Designing a minibinder against an N-acetyltransferase domain-containing protein

The target was an N-acetyltransferase domain-containing protein, and the binder was a helical miniprotein of 72 residues.

Target sequence: MTEYKDSLAESFKAGVTTVRNDKFHRYELHVDGELAVISQFLDKPGHIDFIHTETKPQFNGQGLAKVLAHFALDDVVASGKRIIPHCPYIAAYLKKHEGYEQDVDWPAEMPVGEPDNE

Starting binder: QTEQDRILDEIVRAFRRAGIRLTTPQRYFAYAYVAQARDPEERRRLIRALIAKFRRLERKHPGGFSHFDLLQ

Here is the predicted structure of the unmutated complex.
């Protein structure tokens, strides 16, 4: 009798990998080898400035961007740099998740009288 | 700071001359792509290569191409 040992749970976990791509200045999440989420950044002295986060449409709704944000923010902190959250996704993530407060330099807030600053 | 702004301006001007308007994510993608250039001549070459890629993607995807198409 052959027992199916499942590697289903191992495949499921092994299917997701996260990595920093210094050549193209982004963090990447891959699902079974396919690039699914990116977080673009600029590497500045003392800071990583997050610009844009995007999920490939077929991977929407699976919480993958949150996984990448967690990996990327931890990697930045581990490297000894501070976070600038110009990226709306990363900014929202930081407002919802504790632990990075001392490592973040928030962009200047828009003056109240300038609603279309961007 | 200032050099970053100059490189971004150079990119935007070159794309505009080619008839291509960059979205904000595309603009910073282009910056990251050419930031590795070691001198202005290499930067201009990388910009031209990227413009050629944008034109190929526009032809391949007449209804529009995604940011992920650029990452290939």
């Amino acid at each position: 009798m052959t027992e199916y040992k499942d590697s289903l749970a191992e495949s499921f976990k092994a299917g997701v990998t996260t990595v920093r791509n210094d050549k193209f200045h982004r963090y990447e999440l891959h699902v079974d080898g396919e690039l699914a989420v990116i977080s673009q950044f600029l590497d500045k002295p003392g800071h990583i400035d997050f610009i844009h986060t995007e999920t490939k449409p077929q991977f929407n709704g699976q919480g993958l961007a949150k996984v990448l944000a967690h990996f990327a923010l931890d990697d930045v902190v581990a490297s000894g740099k501070r976070i600038i959250p110009h990226c709306p996704y990363i900014a929202a993530y930081l407002k919802k998740h504790e632990g990075y407060e001392q490592d973040v330099d928030w962009p200047a807030e828009m003056p109240v009288g300038e609603p279309d600053n961007e | 700071q200032t050099e970053q702004d100059r490189i971004l301006d150079e990119i935007v001007r070159a794309f505009r001359r080619a008839g291509i308007r960059l979205t904000t994510p595309q603009r910073y993608f282009a910056y990251a792509y050419v930031a590795q250039a070691r001198d202005p001549e290499e930067r201009r070459r990388l910009i031209r290569a990227l413009i050629a890629k944008f034109r190929r993607l526009e032809r391949k995807h007449p209804g529009g191409f995604s940011h992920f198409d650029l990452l290939q």

The site lay mostly on the target's strands, taking in H25, R26, much of the stretch from L35 to K44, and I51, H52, E54 and T55, along with the loop residues K23, F24 and K56. The starting binder met it with helices 2 and 4. All structures and shifts in binding described here were computed, and none was measured. Each trial was compared with the parent sequence, meaning the best design up to that point.

Trial 1, F29W+F68M, was expected to reduce affinity. In the parent, F29 on helix 2 only grazed the target's R26 and Q40, whereas F68 on helix 4 lay against L35, A36, I38, E54, T55 and K56. The variant could not be placed reliably on the target. Trading a well-seated ring for a flexible methionine was a plausible cause, but the bulkier tryptophan could also have contributed.

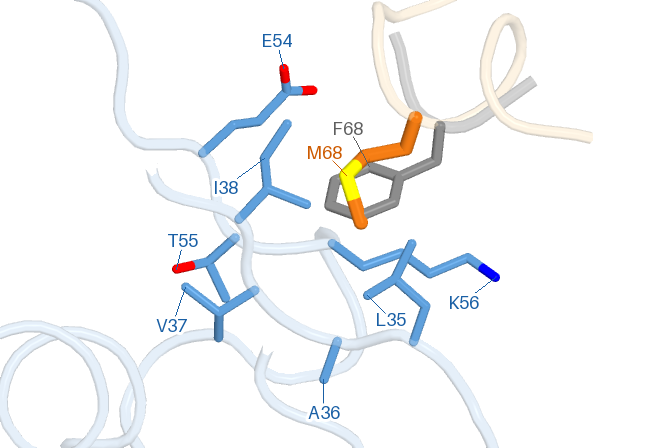
F68M, with the old side chain in gray, the new one in orange and target residues, including L35, I38, E54 and K56, in blue. In every panel, a dashed line is a polar contact in that particular model; some don't hold up in repeat predictions, and the text doesn't count them.

In trial 2, F29N alone gave a poorer predicted binder, with no dependable binding arrangement. The slight contact of F29 with the target's R26 and Q40 hardly explained this. The ring may have supported the binder's own packing in a way that a small polar amide could not.

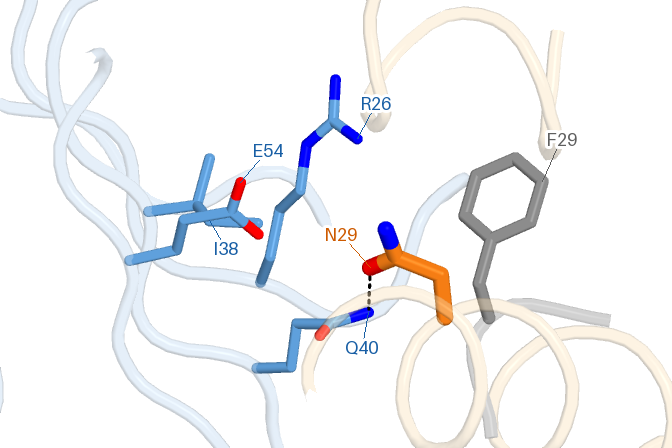
F29N beside target residues R26, I38, Q40 and E54.

Trial 3 made the single change F68L and came out behind in the prediction. The phenylalanine had spanned neighboring target strands, from L35 and I38 across to E54 and T55, and with leucine the binder's position became uncertain. Since leucine is also hydrophobic, the patch probably needed the breadth and flatness of a ring.

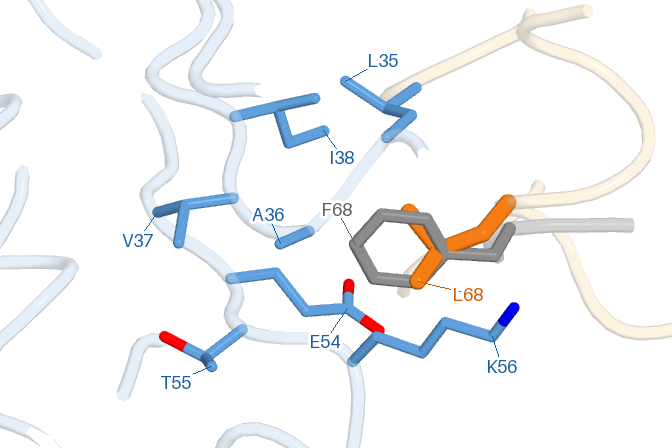
F68L with the target's L35 to I38 and E54 to K56.

P25S+F29D, in trial 4, was predicted to bind worse. The binder's P25 had packed against the target's H52 and made a backbone hydrogen bond to Q40, and the variant yielded no trustworthy complex. Serine removed a rigid ring, while aspartate put a charge in place of a hydrophobic group. Either could have been responsible.

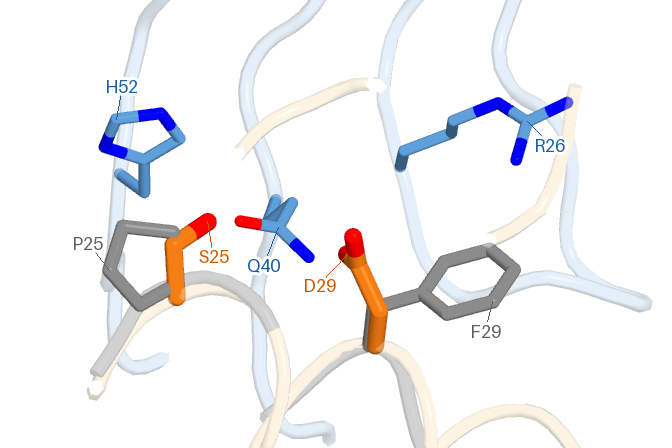
P25S+F29D laid onto the earlier design's pose, with target residues R26, Q40 and H52.

Trial 5, Y33R, left predicted affinity about the same. The binder's Y33 had no consistent contact, whereas arginine rested against the target's F24, and the binder's Q36 also came to touch K23. These additions brought no clear benefit, so the change was not kept.

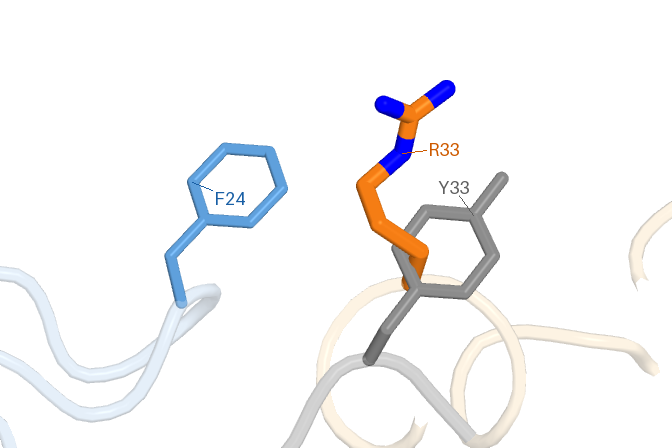
Y33R next to the target's F24.

In trial 6, H67F was expected to enhance affinity. On helix 4, histidine had packed against the target's I38 and E54, while phenylalanine retained only the contact with I38. The gain therefore seemed to lie in chemistry: a nonpolar ring suits an isoleucine surface and costs less to remove from water than a polar imidazole. This variant became the parent sequence.

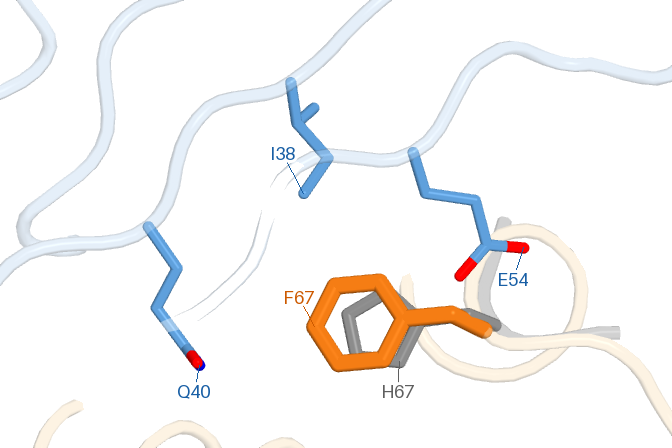
H67F with target residues I38, Q40 and E54.

Y28W, in trial 7, was predicted to destabilize the complex. Tyrosine and tryptophan both packed from helix 2 onto the target's L42 and I51, so the contacts alone did not explain the result. The larger indole may have fitted this hydrophobic patch less comfortably.

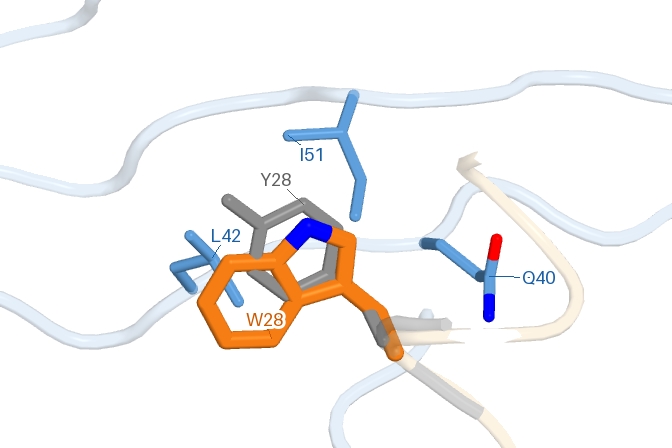
Y28W with target residues Q40, L42 and I51.

Trial 8 combined P25S+Q36G and produced a poorer predicted binder. Serine still touched the target's H52, but the backbone hydrogen bond to Q40 was gone. Glycine removed the hydrogen bond that the binder's Q36 made to K23 in this parent, and the binder's A32 lost its packing on F24 and H25. Helix 2 appeared to have loosened along its length, perhaps helped by glycine's low helix propensity, though the two changes could not be separated.

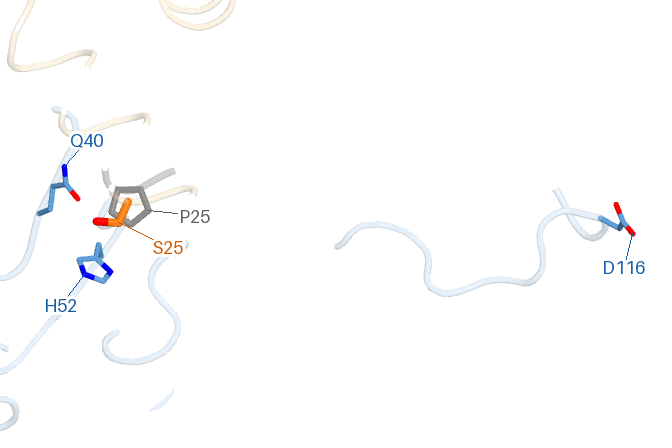
P25S with target residues Q40, H52 and D116.

In trial 9, P25G+L71K came out far behind in the prediction, and no convincing complex emerged. Glycine removed the ring that had rested on the target's H52 and made the backbone more flexible. The binder's L71 had packed against the target's R26, so lysine may have set two positive charges side by side. The share of each change was unknown.

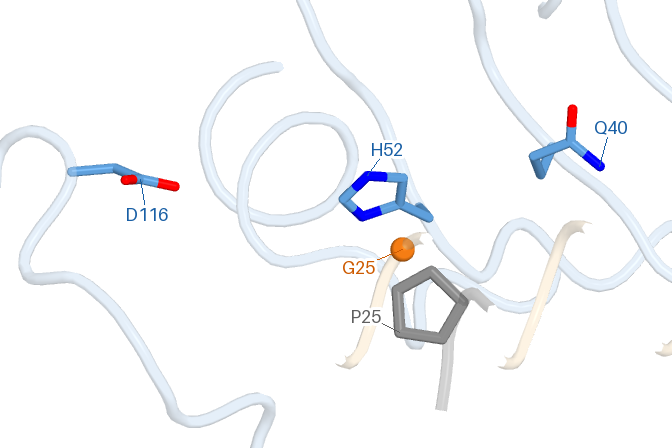
P25G near the target's Q40, H52 and D116.

Trial 10, Y28M, was predicted to bind worse. Methionine kept the contact with the target's L42 but lost the one with I51. Taken with Y28W, this suggested that the patch favored the particular shape of tyrosine, since neither a larger ring nor a flexible hydrophobic chain matched it.

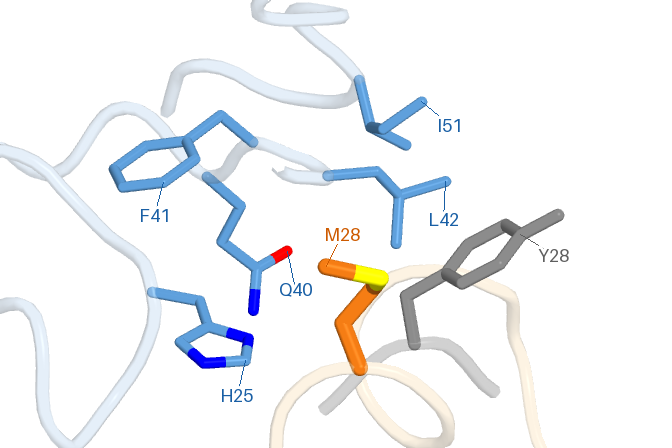
Y28M with target residues H25, Q40, F41, L42 and I51.

P25S+Q36R, in trial 11, was expected to reduce affinity. The parent's contacts from P25 to the target's Q40 and H52, and from Q36 to K23, gave way to an uncertain placement. Arginine might have been repelled by K23, but the loss of proline, shared with other variants that fell behind, was an equally plausible cause.

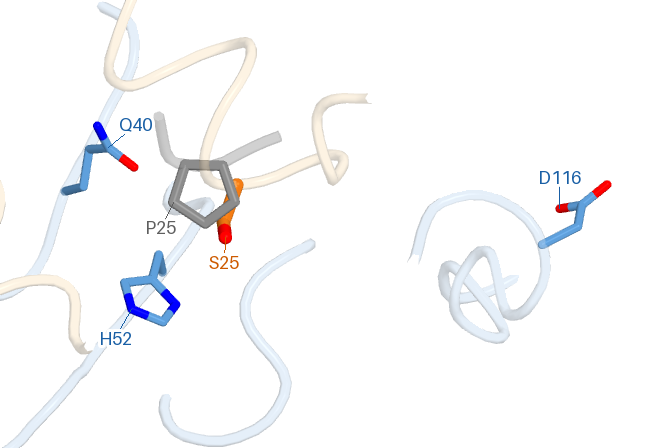
P25S alongside the target's Q40, H52 and D116.

Trial 12, Q4K+F68L, gave a much poorer predicted binder with no settled position on the target. Q4, on helix 1, had only brushed the target's L42, while F68 had covered the strand surface around I38. F68L had already been unfavorable alone, which made it a likely contributor, though the lysine may have added to the loss.

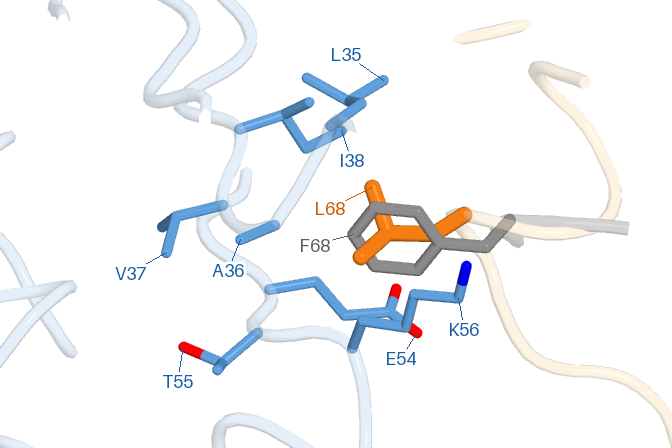
F68L against the target's L35 to I38 and E54 to K56.

With A32I, trial 13 came out roughly level in the prediction. Alanine had touched the target's F24 and H25, and isoleucine touched H25 and L42. The position evidently had room for a branched side chain, but one hydrophobic contact was merely exchanged for another. The parent sequence kept alanine.

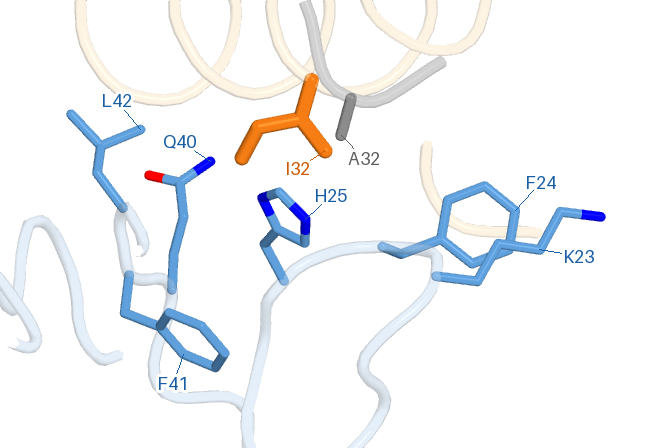
A32I among the target's K23 to H25 and Q40 to L42.

In trial 14, Q36W+L71D was predicted to destabilize the complex. Tryptophan replaced glutamine's hydrogen bond to the target's K23 with packing on that residue and a hydrogen bond to its backbone. Aspartate formed a salt bridge with R26, where leucine had simply packed. Meanwhile, the binder's P25 lost its backbone hydrogen bond to Q40. The new interactions may have shifted the binder, and exposed salt bridges often repay little of the cost of displacing water.

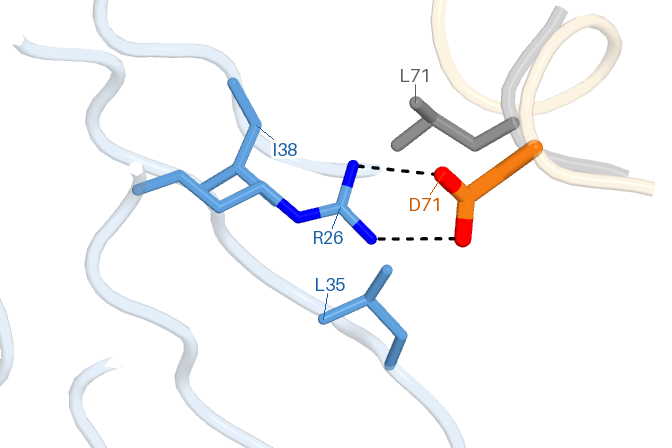
L71D with target residues R26, L35 and I38.

Trial 15, A37E+L46E, was predicted to bind better. Neither position, one in a binder loop and the other in helix 3, made a lasting target contact before or after. The contact gained was elsewhere, between the binder's Y31 and the target's H25. The glutamates may have acted indirectly, through the conformation or charge balance of the arginine-rich binder, but the contacts did not establish how. Both entered the parent sequence.

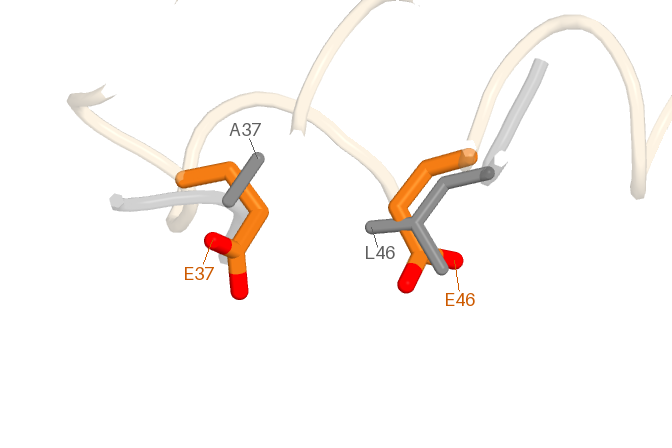
A37E+L46E, with no target residue close enough to be drawn.

Trial 16, E10A+A35D, was expected to enhance affinity greatly. Position 10, in helix 1, stayed out of contact. On helix 2, A35 had no steady partner, but aspartate formed a hydrogen bond to the target's H25, a natural pairing of carboxylate and imidazole. The binder's L71 no longer packed on R26. The new bond was the most visible explanation, although E10A might have helped by favoring the helix. Both changes were kept.

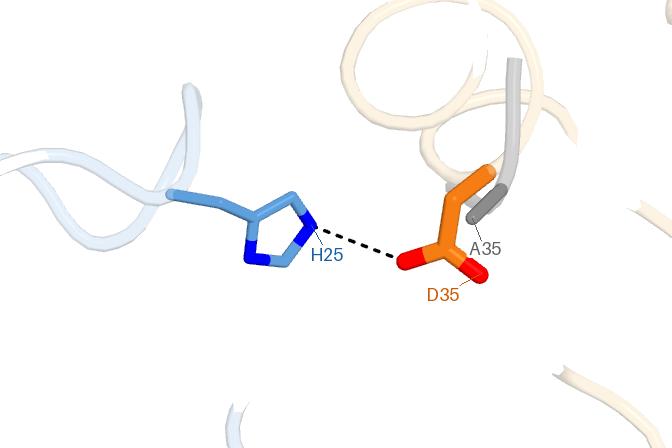
A35D beside the target's H25.

That variant was the best overall. It carried E10A+A35D+A37E+L46E+H67F and was a far better predicted binder than the starting design, with a confidently modelled interface.

Final binder: QTEQDRILDAIVRAFRRAGIRLTTPQRYFAYAYVDQERDPEERRREIRALIAKFRRLERKHPGGFSFFDLLQ

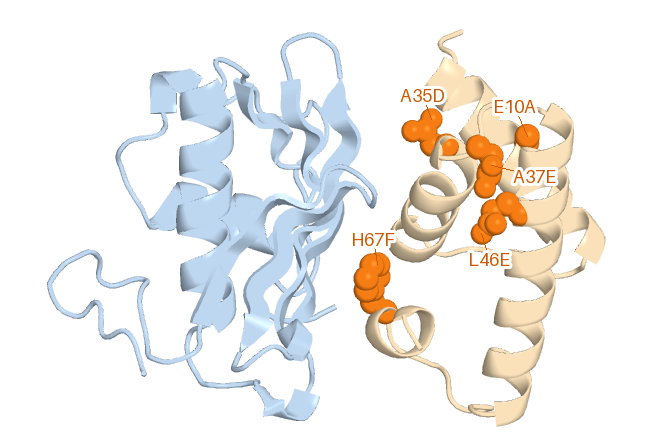
The final complex, with the target in pale blue, the binder in pale orange and side chains that differ from the start as orange spheres.

The predictions favored aromatic rings on the target's strands. On binder helix 4, F68 covered L35 to I38 and E54 to K56, while F67 packed on I38 and Q40 and made a backbone hydrogen bond to E54. On helix 2, tyrosine at 28 best suited the target's L42 and I51, and phenylalanine at 29 was worth retaining despite its slight contact. Proline at 25, against H52 and Q40, also appeared worth keeping, although it was never changed alone.

Around the target's K23, F24 and H25, the favored design combined packing from Y31, A32 and Y33 with hydrogen bonds from D35 and Q36, while its Q4 reached L42 and the backbone of D43. Positions 32 and 33 tolerated isoleucine and arginine, respectively, without gain, and glutamates at 37 and 46 were favored as a pair away from the interface. The predictions argued against leucine at 68, tryptophan or methionine at 28, and asparagine at 29. Less certainly, they discouraged small residues at 25, glycine, arginine or tryptophan at 36, and charges at 71, all of which were tried only in combination.